The target is a DUF3572 family protein from Ahrensiaceae, or possibly one domain of it.

Target sequence: MTPLSHTAAEALALAGLARLAADDELLLRFCELTGILSNEMREAATQPNFLPGVLDFYLAHEPDLLDWARGDDFPPEHVMAARYALAPEDMAGMQ

Starting nanobody, numbered sequentially along the chain: QVQLQESGGGLVQAGGSLRLSCAASGNPSIIDSMGWYRQAPGKEREFVAAIIGDLATHYADSVKGRFTISRDNAKNTVYLQMNSLKPEDTAVYYCASIDPKYWGQGTQVTVSS

Co-folded model of the target and the binder:
Amino acid sequence: MTPLSHTAAEALALAGLARLAADDELLLRFCELTGILSNEMREAATQPNFLPGVLDFYLAHEPDLLDWARGDDFPPEHVMAARYALAPEDMAGMQ
Amino acid sequence: QVQLQESGGGLVQAGGSLRLSCAASGNPSIIDSMGWYRQAPGKEREFVAAIIGDLATHYADSVKGRFTISRDNAKNTVYLQMNSLKPEDTAVYYCASIDPKYWGQGTQVTVSS
């Protein structure tokens, strides 16, 4: 798997979030899975785990991941590569 | 054809404020999800702030609490309000659409002590 830079991974996560913002049914599934209410979304987005959480949503829901990758014409494995690049606890766990 | 034009940069003393503007043309939906990035000399371009539809805003840790991104749909314009500026904020600031990605040409912000 070719690694992504942190900047590229962040950009992909933001694109995934923009897709949620444009699709009410997708956003509803995200809110149901994460437990984040729609009126809490702005505060949730300030948390450091938010963008990794957007990627985790797609990784847990393969049909939504494949629709996204097909629609934006990128390999779906890039989402896992981006999630790995945004995973600071892997580095913290190396103690 | 999408075009993004930044403005509002300049020289400001530390502790001061500036408001950057990013006017979009060519596609009225381009400003729905927009970001600001910056690049200081000798450094990689870094993320500053994003506004994602009506859903969320997201900020780099280094600017949280000081910078605010906003959008005016009637003017097809996105803003970056920069308060409590520090010399470390000196950079060329670029606006960009998020998906698809288009870049503006940049505006210089210089913060003196």

All structures and binding outcomes here are predictions from modeled complexes, not measurements.

True or false: giving the starting nanobody leucine in place of Ile52 and tyrosine in place of Leu55 is predicted to favor binding. False; it is predicted to weaken binding. Both positions lie in CDR2. Ile52 packs against the target's Leu17 and Ala18, and Leu55 against its Leu17, Leu20, Ala21, Leu27 and Met41. The candidate has no reliable pose. Reshaped side chains may fit this hydrophobic patch poorly, but neither mutation can be blamed individually.

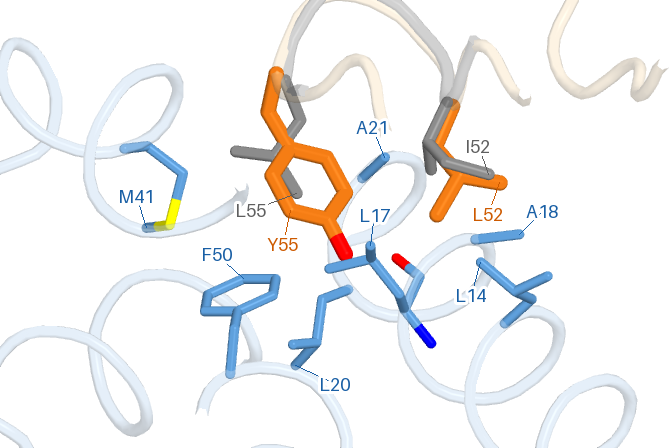
Leu52 and Tyr55 overlaid on the earlier pose near target Leu17, Ala18, Ala21 and Met41, with old side chains gray, new ones orange and target residues blue. In every panel, a dashed line is a polar contact in that particular model; the text goes by what most predictions agree on, which may be fewer bonds.

With serine in place of Asp99 in CDR3, is predicted binding stronger or weaker? Neither; it is about equal. Aspartate sits near another negative charge, the target's Asp72, whereas serine hydrogen-bonds to it. The binder's Ile98 also gains contact with target Ala15. The chemistry looks more agreeable, yet the starting design stays ahead by default.

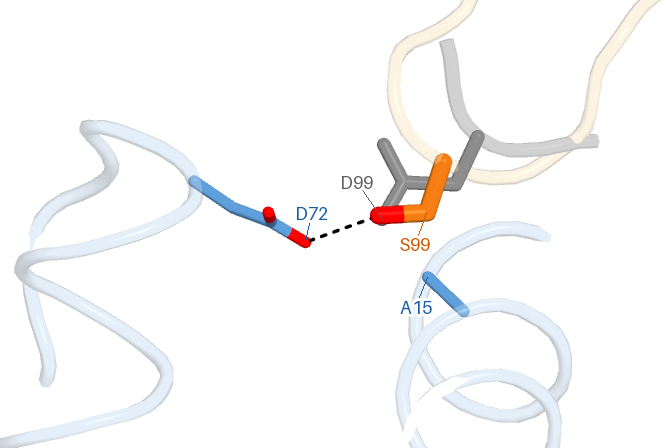
Serine in place of Asp99, with target Ala15 and Asp72.

Make a call on serine in place of Gly53 in CDR2: keep, cut or indifferent? Keep; predicted binding improves greatly, making this the best design so far. Both residues only graze the target's Ala21. Elsewhere, framework Phe47 gains target Thr7 and Ala11, the binder's Leu55 loses target Leu27, and its Asp61 approaches the like-charged target Glu10. These mixed changes do not explain so large a gain. Serine may steady a loop that glycine leaves flexible.

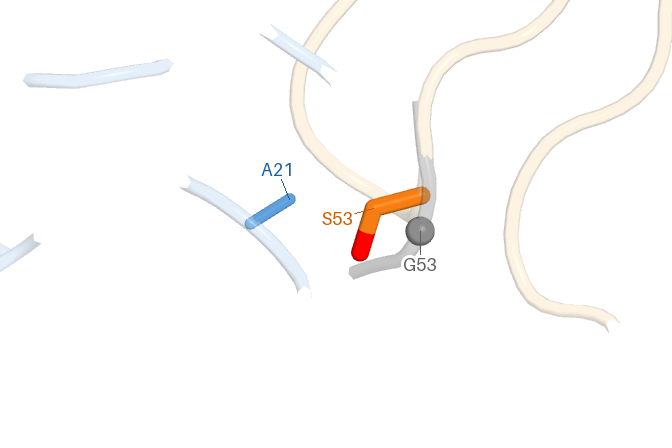
Serine in place of Gly53, with target Ala21.

Rate asparagine in place of Ser33 together with tyrosine in place of His58: helps, hurts or neutral? It hurts predicted binding. In CDR1, Asn33 packs against the target's Ala18, which serine only brushes. In CDR2, His58 hydrogen-bonds to target Glu10 and packs against Glu10, Leu14 and Leu51. Tyrosine gives up Glu10 but reaches target Leu17 and hydrogen-bonds to the backbone of target Ala45. The binder's Phe47 loses target Thr7 and Ala11. This candidate alone cannot separate the two mutations.

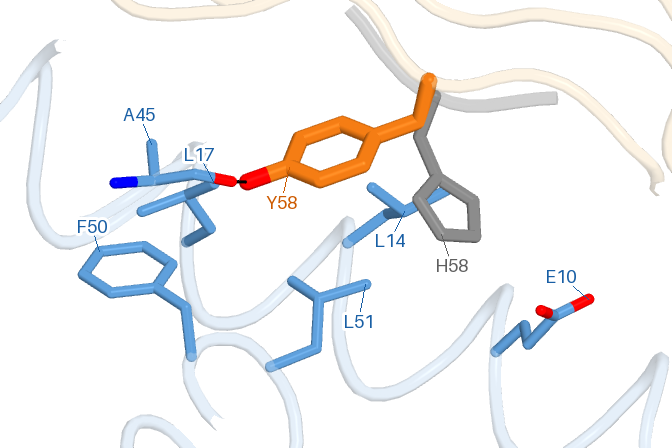
Tyrosine in place of His58, with target Glu10, Leu14, Leu17, Ala45 and Leu51.

Is predicted binding better with phenylalanine in place of Ser33 and proline in place of Asp54, or not? Not; it is far worse, and no dependable pose emerges. In the best design so far, Asp54 of CDR2 forms a salt bridge and a backbone hydrogen bond with the target's Arg42. Proline lacks the charge and constrains the backbone, while phenylalanine may crowd target Ala18. Either could be responsible.

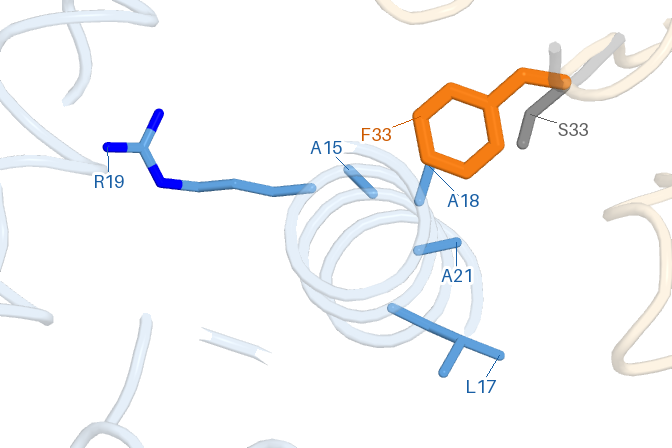
Phenylalanine in place of Ser33, overlaid on the earlier pose near target Ala15, Ala18 and Arg19.

True or false: serine in place of Ile98 in CDR3 is expected to favor binding. False; predicted binding declines. Isoleucine packs against the target's Ala15 and Ala18, which serine scarcely reaches. The binder's Phe47 and Ile52 also lose contacts, although its Leu55 regains target Leu27. Serine is probably too small to cover this nonpolar stretch of helix.

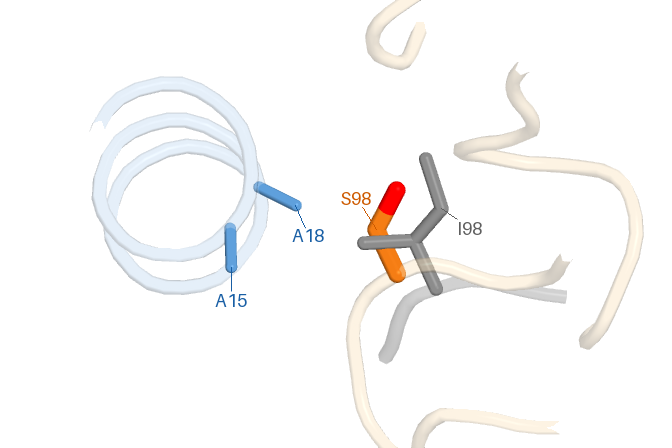
Serine in place of Ile98, with target Ala15 and Ala18.

Pick the word for modeled binding with alanine in place of Ser53: stronger or weaker? Weaker. Both side chains make only glancing contact with the target's Ala21, so the contacts offer no explanation. Since glycine and alanine both trail serine, the hydroxyl seems to matter, perhaps by supporting the shape of CDR2.

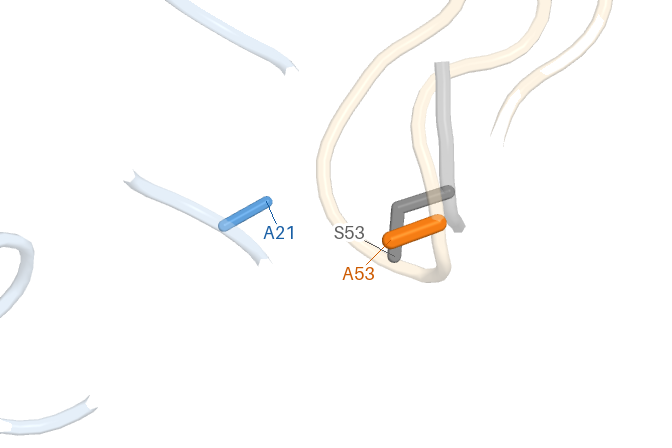
Alanine in place of Ser53, with target Ala21.

What is your call on phenylalanine in place of Ile52 with lysine in place of Ser53: keep, cut or indifferent? Cut; predicted binding is far worse. Ile52 lies against the target's Leu14, Leu17 and Ala18, with Ser53 beside target Ala21, but the candidate finds no convincing pose. Both replacements are larger and may crowd the helix, though their separate effects are unknown.

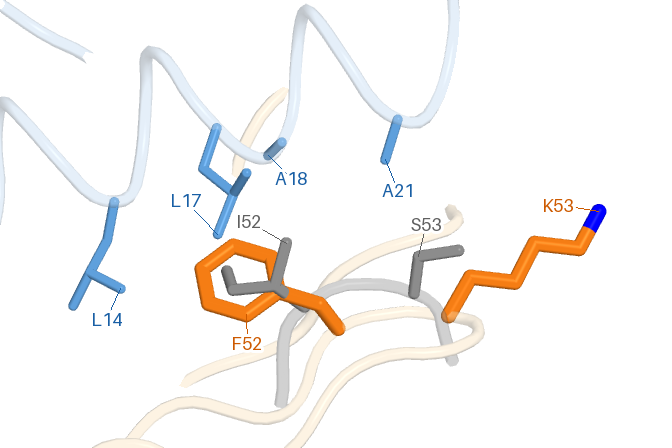
Phe52 and Lys53 overlaid on the earlier pose near target Leu14, Leu17, Ala18 and Ala21.

Does tyrosine in place of His58, on its own, help, hurt or make no difference? It is neutral in the prediction and is not carried forward. Tyrosine again trades the hydrogen bond to the target's Glu10 for one to the backbone of target Ala45, and packs against target Leu14, Leu17 and Leu51. The exchange appears even, which suggests that Asn33 causes the decline when the two are paired.

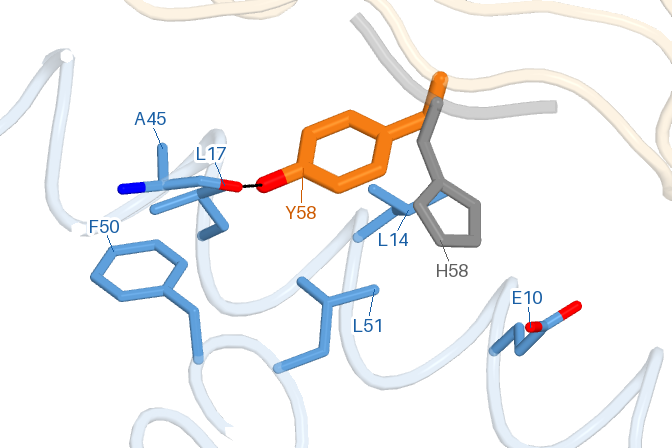
Tyrosine in place of His58, with target Glu10, Leu14, Leu17, Ala45 and Leu51.

Is binding expected to be better with tryptophan in place of Ser33, or not? Not; it is predicted to be far worse, with no trustworthy pose. The binder's serine only skims the target's Ala18, but light contact need not mean spare room. A bulky indole ring probably cannot fit between CDR1 and the helix.

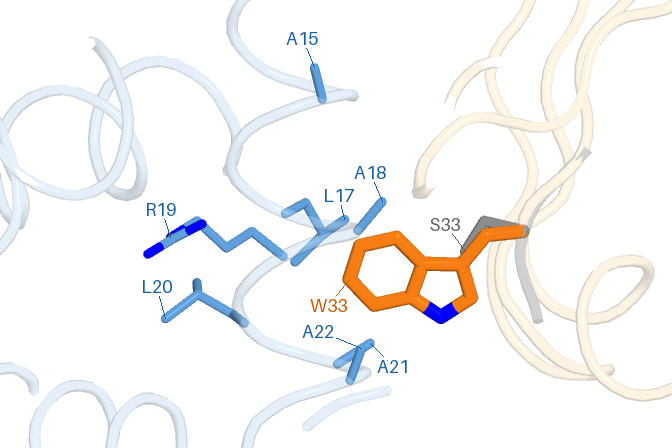
Tryptophan in place of Ser33, overlaid on the earlier pose near target Leu17, Ala18, Arg19 and Ala21.

True or false: relative to the best design so far, tyrosine in place of Ser53 favors modeled binding. False; it strongly disfavors it. The slight contact with the target's Ala21 gives way to a complex that cannot be placed reliably. Tyrosine has a hydroxyl too, but at the end of a large ring, so this position seems to need smallness as well as polarity.

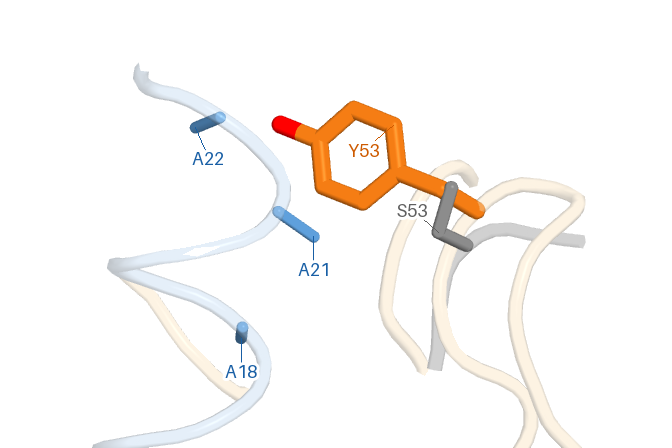
Tyrosine in place of Ser53, with target Ala18, Ala21 and Ala22.

Stronger or weaker: how does predicted binding respond to arginine in place of Ser33 and leucine in place of Ile52? Much weaker, and the pose is uncertain. Arginine brings a long, charged chain to the spot beside the target's Ala18, while leucine moves the branch of a side chain resting on target Leu14, Leu17 and Ala18. Crowding at binder position 33 would agree with the tryptophan result, but leucine may contribute.

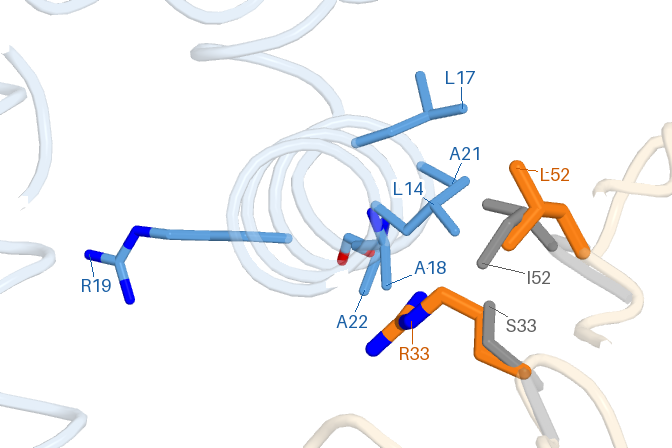
Arg33 and Leu52 overlaid on the earlier pose near target Leu14, Leu17, Ala18 and Arg19.

Keep, cut or indifferent: leucine in place of His58 with threonine in place of Asp99? Keep; predicted binding improves greatly, and both mutations enter the best design so far. Leu58 gives up histidine's hydrogen bond to the target's Glu10 and packs against target Leu14, Ala45 and Leu51, a nonpolar setting suited to leucine. Thr99 replaces the like-charge encounter with target Asp72 with a hydrogen bond, and packs against target Ala15 instead of Ala18.

The pose also shifts. Framework Lys64 hydrogen-bonds to the backbone of target Thr46, the binder's Leu55 and Ile98 reach target Leu27 and Leu14 respectively, and its Phe47 and Ile52 shed some contacts. Neither mutation is tested alone, so the credit belongs to the pair.

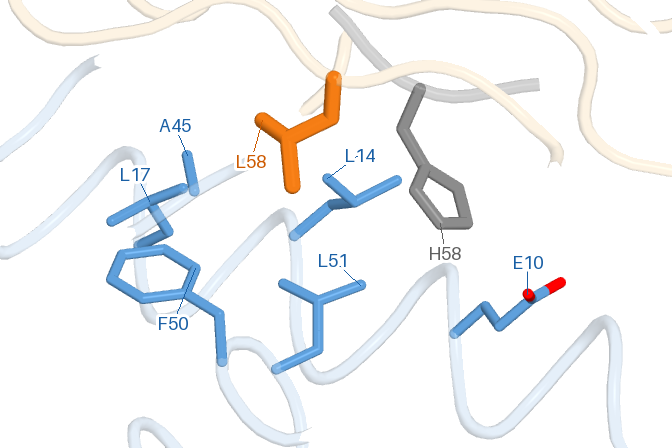
Leucine in place of His58, with target Glu10, Leu14, Ala45 and Leu51.

Rate valine in place of Ala50 with methionine in place of Leu58, both in CDR2: helps, hurts or neutral? It hurts predicted binding badly. Valine packs against the target's Leu14, which alanine hardly meets. Methionine keeps target Ala45 and Leu51 and gains Phe50, but loses Leu14. The contacts do not account for so large a drop; crowding by valine and a poorer fit by flexible methionine are both possible.

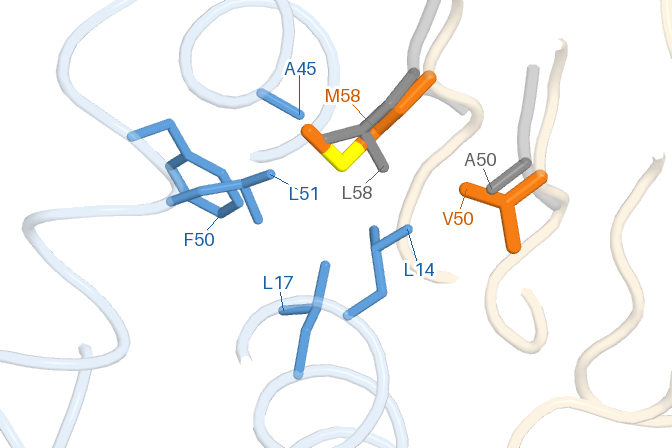
Val50 and Met58, with target Leu14, Ala45, Phe50 and Leu51.

Is modeled binding better when leucine in place of Ile52 and tyrosine in place of Leu55 are applied to the best design so far, or not? Not; it is far worse. Here Ile52 rests on the target's Leu17 and Ala18, and Leu55 on its Ala21, Leu27 and Met41. As in the starting design, the pair leaves no credible pose, suggesting that the patch is sensitive to shape in either background.

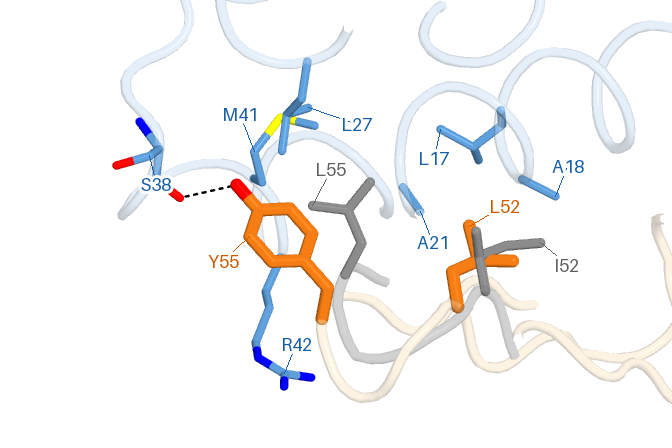
Leu52 and Tyr55, with target Leu17, Ala18, Ala21, Leu27 and Met41.

True or false: valine in place of Leu55 is predicted to favor binding. False; it is predicted to disfavor it. Valine keeps contact with the target's Ala21 and Met41 but no longer reaches its Leu27. Both side chains are hydrophobic, so leucine's extra length probably fills this site better.

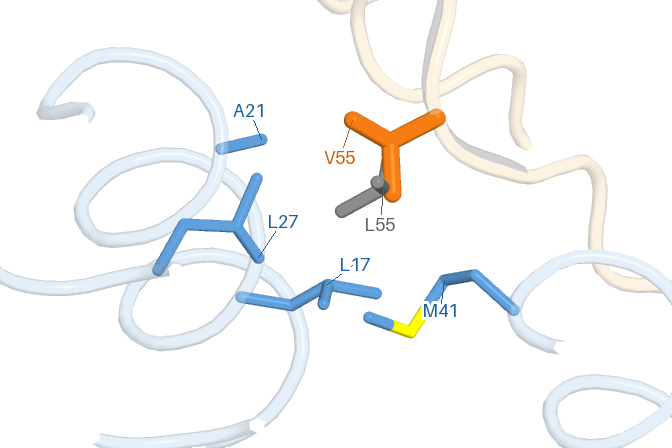
Valine in place of Leu55, with target Ala21, Leu27 and Met41.

With valine in place of Ile98, is computed binding stronger or weaker? Stronger, and this candidate becomes the best design so far. Valine keeps isoleucine's contacts with the target's Leu14 and Ala15. Framework Tyr37 now packs against target Thr7, and the binder's Ile52 regains target Leu14. Trimming one carbon may let the nanobody settle closer while retaining the coverage that serine lacks.

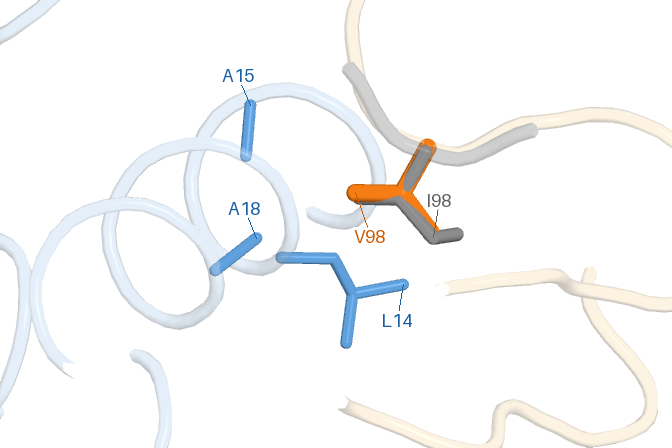
Valine in place of Ile98, with target Leu14, Ala15 and Ala18.

Give a call on threonine in place of Val98: keep, cut or indifferent? Indifferent; predicted binding is about the same, and valine stays. Threonine has nearly the same branched shape and also packs against the target's Leu14 and Ala15, while the binder's Phe47 adds contact with target Glu10. Size and shape seem to matter more here than strict hydrophobicity.

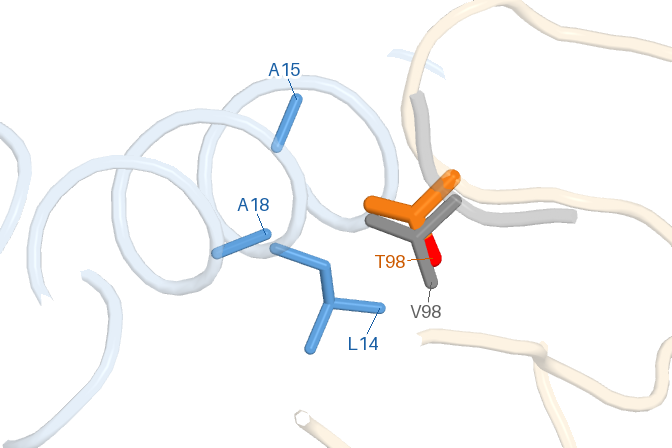
Threonine in place of Val98, with target Leu14, Ala15 and Ala18.

The best design overall carries Ser53, Leu58, Val98 and Thr99. It is predicted to bind far better than the starting nanobody, and its interface is modeled with confidence.

Final sequence: QVQLQESGGGLVQAGGSLRLSCAASGNPSIIDSMGWYRQAPGKEREFVAAIISDLATLYADSVKGRFTISRDNAKNTVYLQMNSLKPEDTAVYYCASVTPKYWGQGTQVTVSS

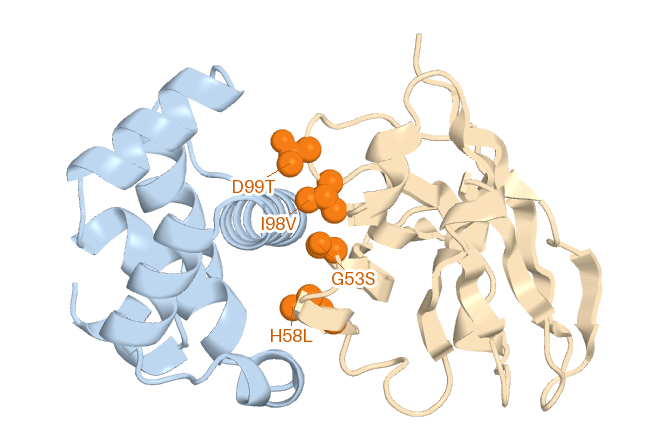
The final complex, with the target pale blue, the binder pale orange and the side chains that differ from the start as orange spheres.

Against this target, the predictions favor closely fitted, modestly sized hydrophobic side chains. The binder's Ile52 covers target Leu14, Leu17 and Ala18, its Leu55 reaches target Leu17, Ala21, Leu27 and Met41, and its Leu58 meets target Leu14, Ala45, Phe50 and Leu51. Binder position 98 suits a compact branched residue, valine or threonine, against target Leu14 and Ala15. Framework Tyr37 and Phe47 extend the packing to target Thr7 and Leu14 respectively.

Polar contacts complete the modeled interface: binder Thr99 with target Asp72, and backbone hydrogen bonds pairing binder Asp54, Lys64 and Arg45 with target Arg42, Thr46 and Thr7 respectively. The predictions favor serine at binder positions 33 and 53, despite how little either touches. They argue against bulk at those two positions, shortening Leu55 to valine and shrinking position 98 to serine. Changes to binder Ala50, Ile52 and Asp54 fare poorly too, but are tested only in pairs, so the case for leaving them alone is less certain.